# Fitting a minibinder to a CarD-like domain

How does a small protein grip a surface where oily side chains sit among charges and exposed backbone? It has to cover the hydrophobic groups while giving the polar ones something in exchange for the water they lose. That is the problem posed by this site on a CarD-like/TRCF RNAP-interacting domain-containing protein from Bacteroidota.

The target sequence: MKIQTGDIFSIKTNKGYGFIQYVENIEVFGEYVRILAPIKAEKNITQSEIDEMERWNIYFPLKIAHRRKIVDFIGKYELPSNYVAHENVRTEHNIRGEHLGWRIVNRKTLAAEFKKKLDEKDLKLSPHGIFNDTLIIEYLESDWKLENWR

The starting 92-residue minibinder: MKLIFIFFDKKGNVVFVLKPKLPKEEAERILKKIKSGKYPLIEGVDIEDVDTSSSFPDKDHQEFDEEVVEDTLERFIKVKPGGVAVEPEEDQ

A model of the two together, with the target as the first chain:
């Protein structure tokens, strides 16, 4: 299956189906996706639900997950009309177990800026990393939120 | 087996960290391919002195399999990185 921007996939959790939207391929890390807000009893979603703010973005091995039937293809949809994926992502900066601050990382160039403390705008930045399906499911089930990761 | 993969740019900066948990047999196959020179390996890295938090926010290892780990390595090699360091962590 050739995955196209906007394509929607469902992922089963103990609270119902979550939804994942394909955004773009990033050469170094592969498929960049939106983890969508709804969790529903049925594998259907509307464009208005898709247009709501995502929970977070992440690199996710979506083609592999689909081939393994970990996610199901729901249909071809659009990204939100005003959608612009954040160019930056964030991660903690820890040396020898000591939290020293944060790194703000450009997804495409991998250039990083150190910040001892996050600004308000930084709290909207998604993690710099690749999630497996298990972690996505765990975070959906626990209602994990970016703003609590500080 | 829990592994930490640390990816470096040509200047020696950490640009990515992957923390997979794999069945032992799969982990050993990947480690063998890395040591055989398929991927540019950096040796002598003390992981306690390097920022290993780039795979945040999950401090626990994720259950990846061999295919996901190798796909990640292959994508990274395309951009001609500085190299990869790898270390077992908690499955000893």
């Amino acid at each position: 299956m050739k995955i196209q921007t906007g394509d929607i996939f469902s992922i089963k959790t103990n609270k119902g189906y979550g939804f994942i939207q394909y955004v773009e391929n990033i050469e170094v890390f592969g498929e960049y996706v939106r983890i969508l807000a709804p969790i529903k009893a049925e594998k259907n979603i509307t464009q208005s639900e898709i247009d709501e703010m995502e929970r977070w973005n992440i690199y996710f091995p979506l083609k592999i997950a689909h081939r393994r039937k970990i996610v199901d293809f729901i249909g071809k949809y659009e990204l939100p009309s005003n959608y612009v994926a954040h160019e930056n992502v964030r991660t903690e900066h820890n040396i020898r177990g000591e939290h020293l601050g944060w790194r703000i990382v450009n997804r495409k160039t991998l250039a990083a800026e150190f910040k001892k403390k996050l600004d308000e705008k930084d709290l909207k930045l998604s993690p710099h990393g690749i999630f497996n399906d298990t972690l996505i499911i765990e975070y959906l089930e626990s209602d994990w939120k970016l703003e609590n990761w500080r | 087996m829990k592994l930490i993969f640390i990816f470096f740019d040509k200047k020696g900066n950490v640009v990515f960290v992957l923390k997979p948990k794999l069945p032992k047999e799969e982990a050993e196959r990947i480690l063998k391919k890395i040591k055989s020179g398929k991927y540019p390996l950096i040796e002598g890295v003390d992981i306690e002195d390097v920022d290993t938090s780039s795979s945040f926010p999950d401090k626990d290892h994720q259950e990846f399999d061999e295919e996901v780990v190798e796909d990640t390595l292959e994508r990274f090699i395309k951009v001609k990185p500085g190299g990869v360091a790898v270390e077992p962590e908690e499955d000893q």

Every structure and outcome here is computed, not measured. Each trial alters the best design so far, and its changes carry forward only when the prediction improves.

## The long loop and a distant turn

The first trial makes F56P in the binder's long loop, where phenylalanine rests against target W149. The predicted outcome for binding is a large improvement, and the change stays. Proline nestles among target F131, Y139, W144 and W149. Its compact ring probably suits this aromatic cluster, and it may also stiffen the loop.

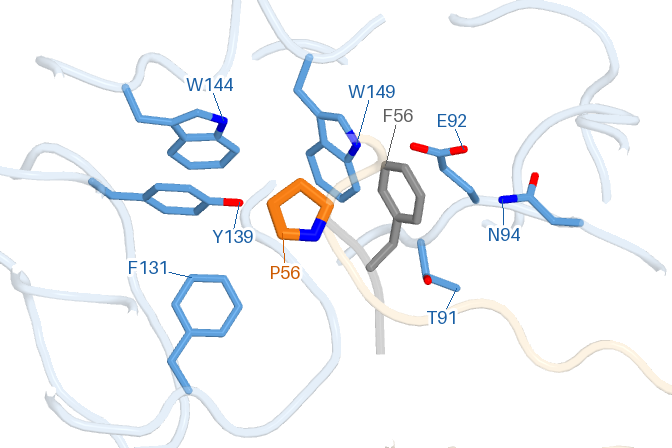
F56P, with the old side chain gray, the new one orange and target residues, including F131, Y139, W144 and W149, blue. Only one of the repeated predictions is pictured each time, with dashes for its possible hydrogen bonds; a bond that most other predictions lack is treated as absent in the text.

P81G alters a binder loop residue with no lasting target contact. One would expect this variant to bind about as tightly as the best design so far, so it is set aside. Glycine finds no steady partner either.

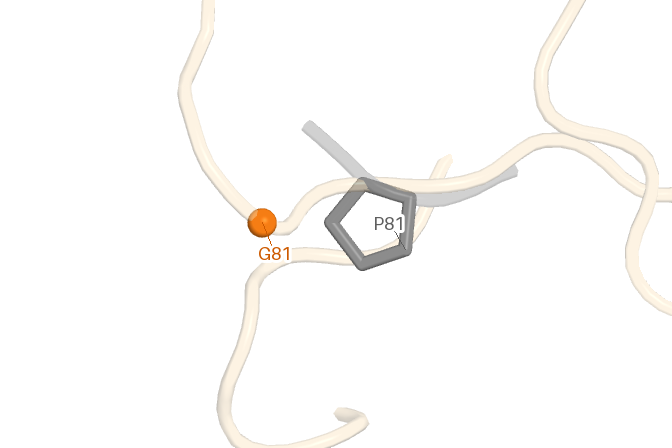
P81G, with the old binder overlaid on the new pose and no target residue near enough to draw.

D58I replaces an aspartate that hydrogen-bonds to target Y139. The change is predicted to strongly disfavor complex formation. Isoleucine still touches the tyrosine but cannot bond to its hydroxyl, which suggests that a polar partner matters here.

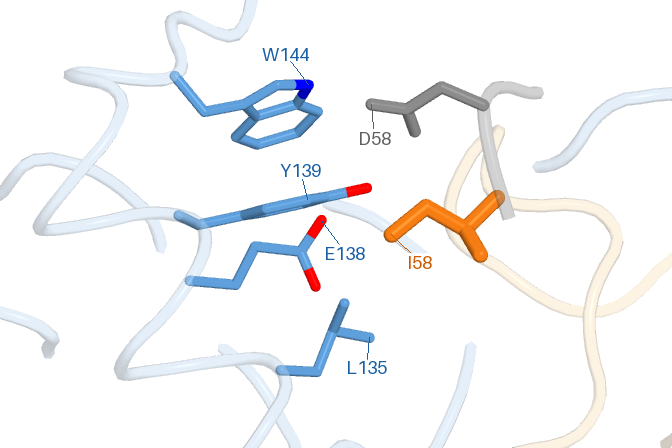
D58I beside target L135, E138, Y139 and W144.

S55T adds a methyl group to a serine lying against target P127 and W149. The computed ranking places it below the best design so far. Threonine contacts target F131 instead, while binder E48 and S53 lose hydrogen bonds, perhaps because the loop shifts.

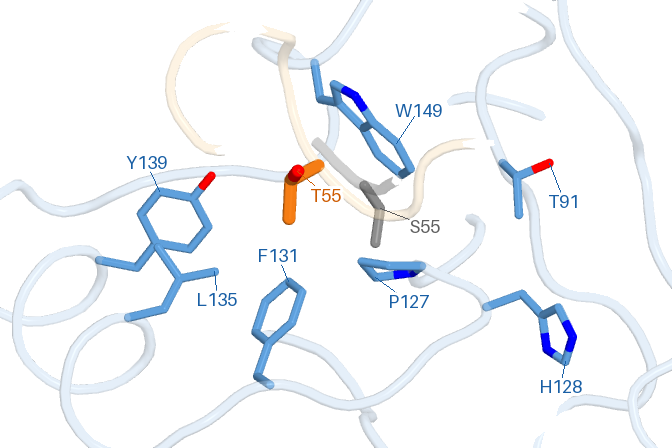
S55T near target P127, F131 and W149.

Next comes V15I/D51Q/S53H/D58W. Binder V15 contacts target L110 and H128; D51 bonds to target H93, N94 and R103; S53 bonds to the target backbone at E92 and N94; and D58 bonds to target Y139. In the modelled complex, the variant binds less favorably. I15 keeps valine's contacts, but the other new residues only graze the target. Lost polar bonds are a plausible cause, though no single change can be blamed.

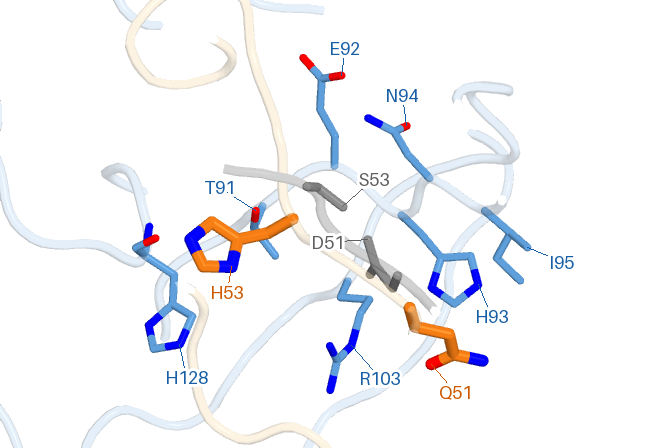
S53H and D51Q beside target E92, H93, N94 and R103.

## The second helix and the loop leading into it

R75K changes a helix arginine that touches target V28 and bonds to the target backbone at V28 and F29. Predicted binding is essentially unchanged, and arginine stays. Lysine lies against target G30 and forms a salt bridge with target E31, apparently an even trade.

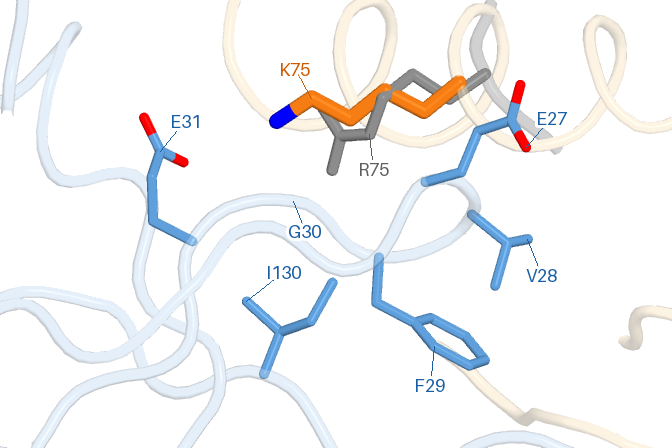
R75K near target V28, F29, G30 and E31.

S55T/P57S/D65P/P81G combines two earlier changes with two new ones. Beforehand, binder S55 touches target P127 and W149, P57 touches target E92 and W149, D65 pairs with target R68, and P81 has no steady partner. One would expect this variant to bind more tightly, and all four changes carry forward.

T55 now meets target F131 and P65 leans on target R68, while S57 and G81 make no lasting contact. Since S55T alone ranks lower and P81G alone is neutral, the gain may come from P57S, D65P or the way the changes reshape the loop together.

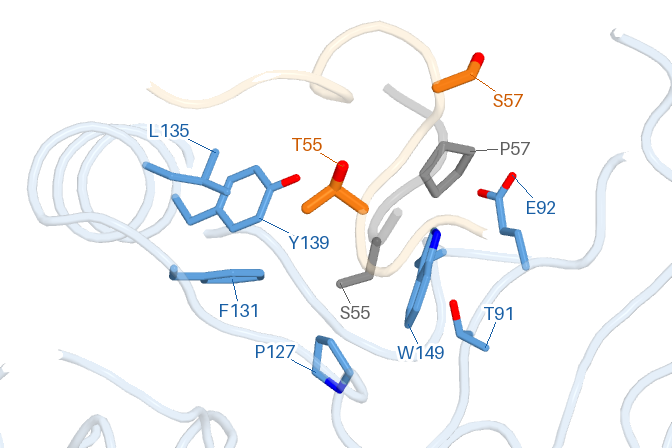
S55T and P57S near target E92, P127, F131 and W149.

S54Y replaces a serine that hydrogen-bonds to the backbone of target H128. The prediction leaves complex formation about where it was, so serine remains. Tyrosine only brushes target T91. Elsewhere, binder K80 gains a bond to the backbone of target T109, which may offset the loss.

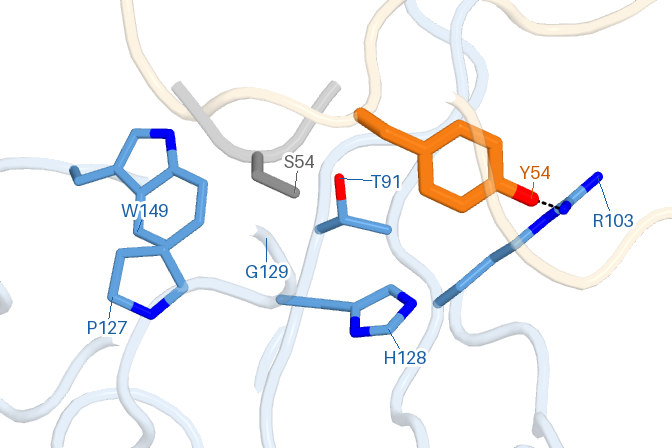
S54Y near target T91, R103 and H128.

In T52S/S54N/P65D/D71F, the old T52 skims the target strand around E92, S54 bonds to target H128, P65 touches target R68, and D71 grazes target I64. The computed ranking puts the variant far below the best design so far. S52 stays peripheral, N54 meets target H128 and G129, D65 regains its salt bridge, and F71 reaches target G30. These contacts do not explain so large a drop.

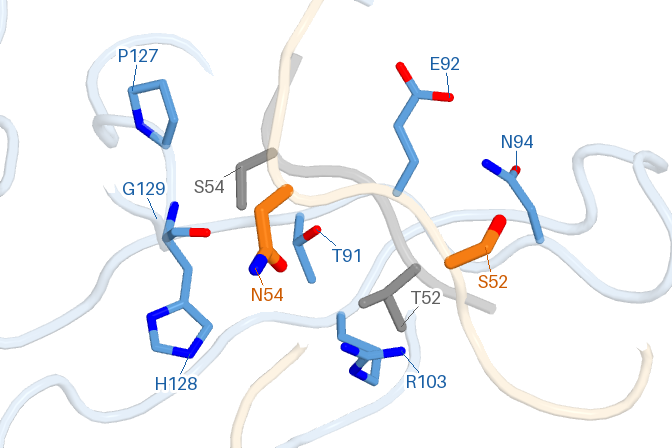
S54N and T52S near target T91, N94, H128 and G129.

## Around the target's H128–N132 loop

F16W/D51H/T55L/R75Y enlarges or reshapes four side chains. Binder F16 covers target F29 and H128 through I130, D51 pairs backbone to backbone with target N94, T55 touches target F131, and R75 contacts target V28 and G30. The modelled variant binds about as favorably and is not kept. W16 adds target Y59, H51 engages target H93 and R103, L55 keeps threonine's partner, and Y75 moves to target E27 and F29. Contacts lost along the binder helix may cancel any gains.

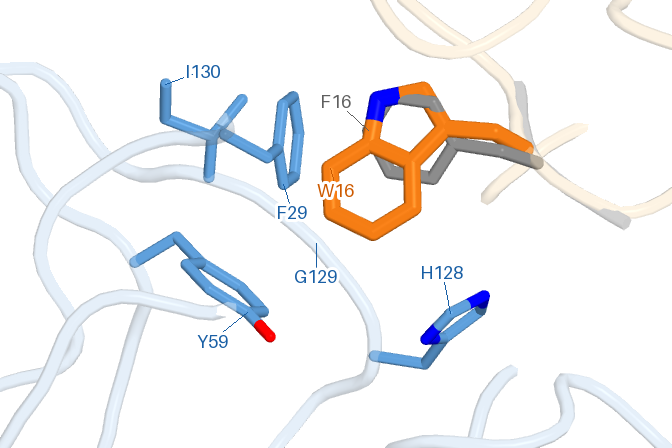
F16W among target F29, Y59, H128, G129 and I130.

V15E/F16N/F64L/E67Q alters the strand pair that contacts target L110, F29 and H128 through I130. It also changes F64, which lies over target I130 through N132, and E67, which touches target I64 and pairs with target R67 and R68. The predicted outcome is a steep decline, with no reliable placement of the binder. Losing hydrophobic cover and charge pairing together may be too much, but the effects cannot be separated.

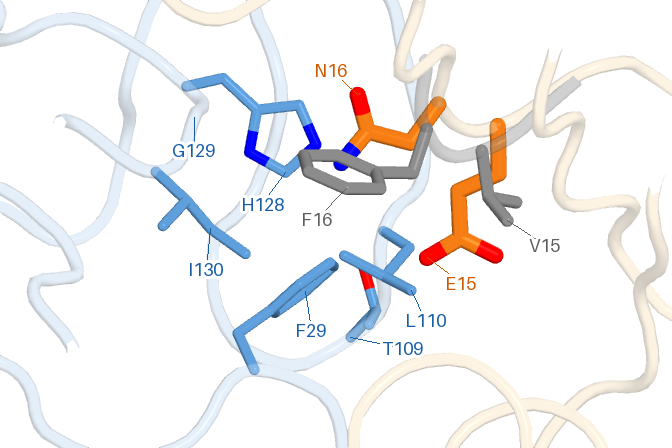
F16N and V15E overlaid on the earlier design's pose, near target F29, L110, H128 and I130.

F16A alone removes the ring covering target F29 and H128 through I130. One would expect about equally tight binding, and phenylalanine stays. Alanine retains only target F29, so the ring appears dispensable despite its broad contact.

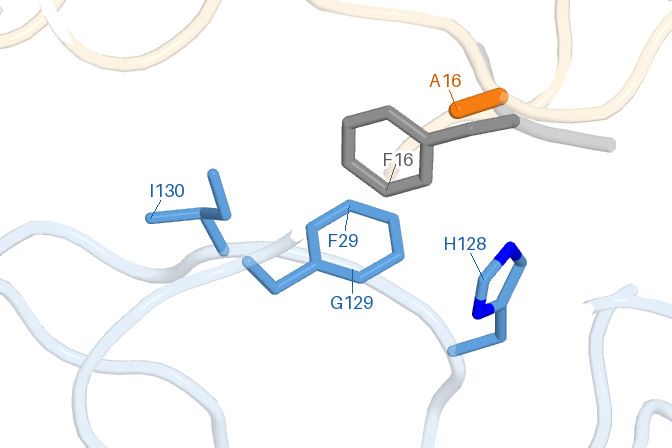
F16A beside target F29, H128, G129 and I130.

Q62I replaces a glutamine that bonds to the target backbone at I130 and N132 while fitting against target F131, N132 and L135. The change is predicted to heavily disfavor complex formation, and no trustworthy bound arrangement emerges. A glutamine amide can both donate and accept hydrogen bonds. Isoleucine's side chain does neither, probably leaving those backbone groups unsatisfied.

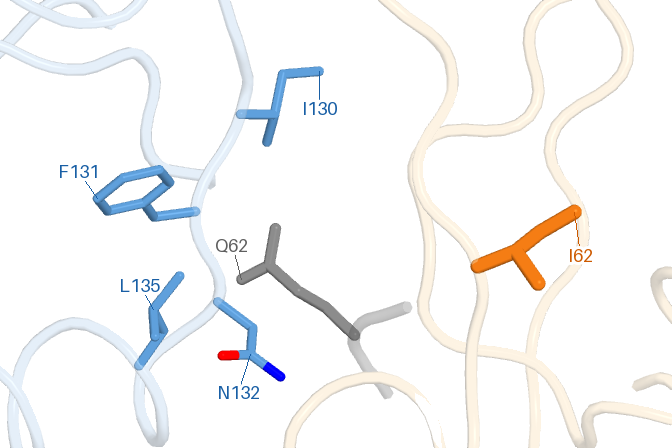
Q62I overlaid on the earlier design's pose, beside target I130, F131, N132 and L135.

## The target's strand edge and V28 patch

T52H changes a threonine that only skims target T91, E92, H93 and R103. The computed ranking puts it level with the best design so far, and it is not adopted. Histidine merely brushes target N94, suggesting that neither side chain contributes much directly.

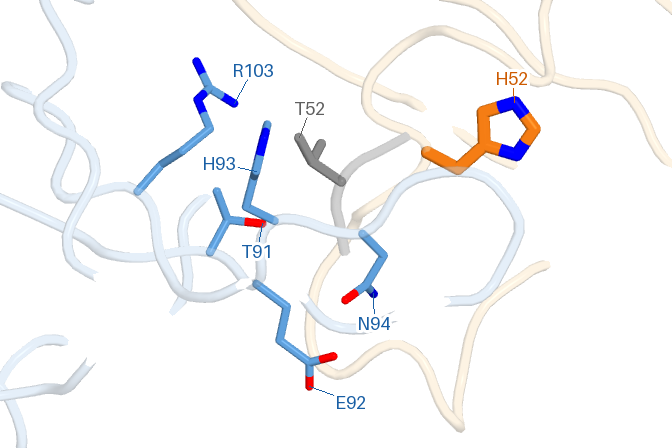
T52H near target T91 through N94 and R103.

K80V alters a lysine at the end of the binder's second helix that touches target V28 and L110. In the modelled complex, the variant binds more favorably, and the change is kept. Valine contacts only target V28, and a short, uncharged side chain may suit that oily neighbor better. The contacts alone do not explain the gain, since binder E67 and F76 also lose interactions.

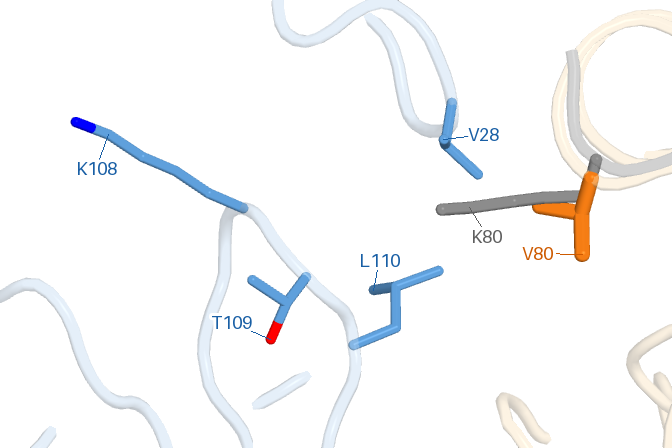
K80V near target V28, K108, T109 and L110.

In V50I/K59G/E67A/V79K, the old V50 grazes target N94, K59 touches target L135 and pairs with target E138, E67 touches target I64 and pairs with target R67, and V79 rests on target E27 and V28. The predicted outcome is a decline. I50, G59 and A67 make only glancing contact, and K79 keeps just target E27. The lost salt bridges and hydrophobic contacts may share the blame.

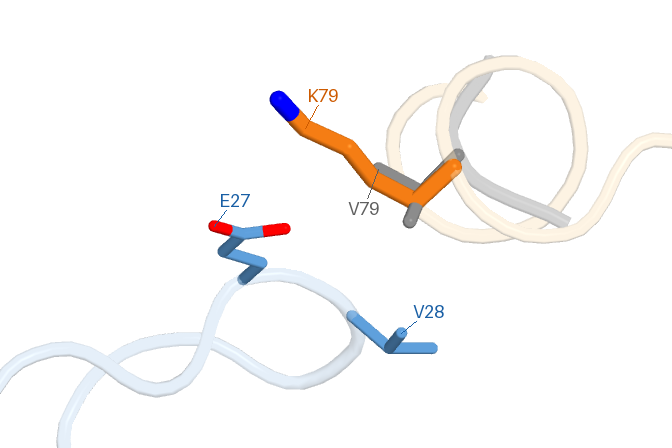
V79K beside target E27 and V28.

## The whole interface

The best design overall carries S55T/F56P/P57S/D65P/K80V/P81G. It is predicted to bind far better than the start, with a confidently modelled interface.

Its sequence: MKLIFIFFDKKGNVVFVLKPKLPKEEAERILKKIKSGKYPLIEGVDIEDVDTSSTPSDKDHQEFPEEVVEDTLERFIKVVGGGVAVEPEEDQ

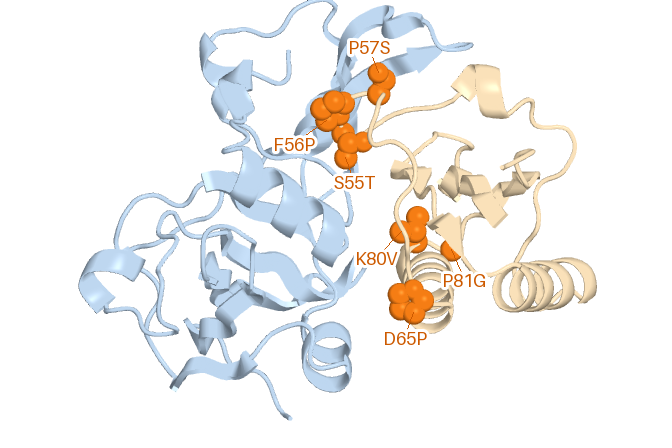
The final complex, with the target pale blue, the binder pale orange and side chains that differ from the start as orange spheres.

The predictions most clearly favor a binder with proline at 56 against the target's aromatic cluster, glutamine at 62 bonding to the target backbone, aspartate at 58 near target Y139, and valine at 80 beside target V28. Combined changes give weaker support for keeping binder D51 and S53 along the target strand, hydrophobic V15, F64 and V79, proline at 65, and the salt bridges of K59 and E67.

Binder positions 16, 52, 54, 75 and 81 each tolerate the single change tried, and larger rings at 52 or 54 bring no predicted benefit. The main things to avoid are trading the hydrogen-bonding side chains at 58 or 62 for a hydrophobic one like isoleucine, and stripping away several hydrophobic contacts and charge pairs at once.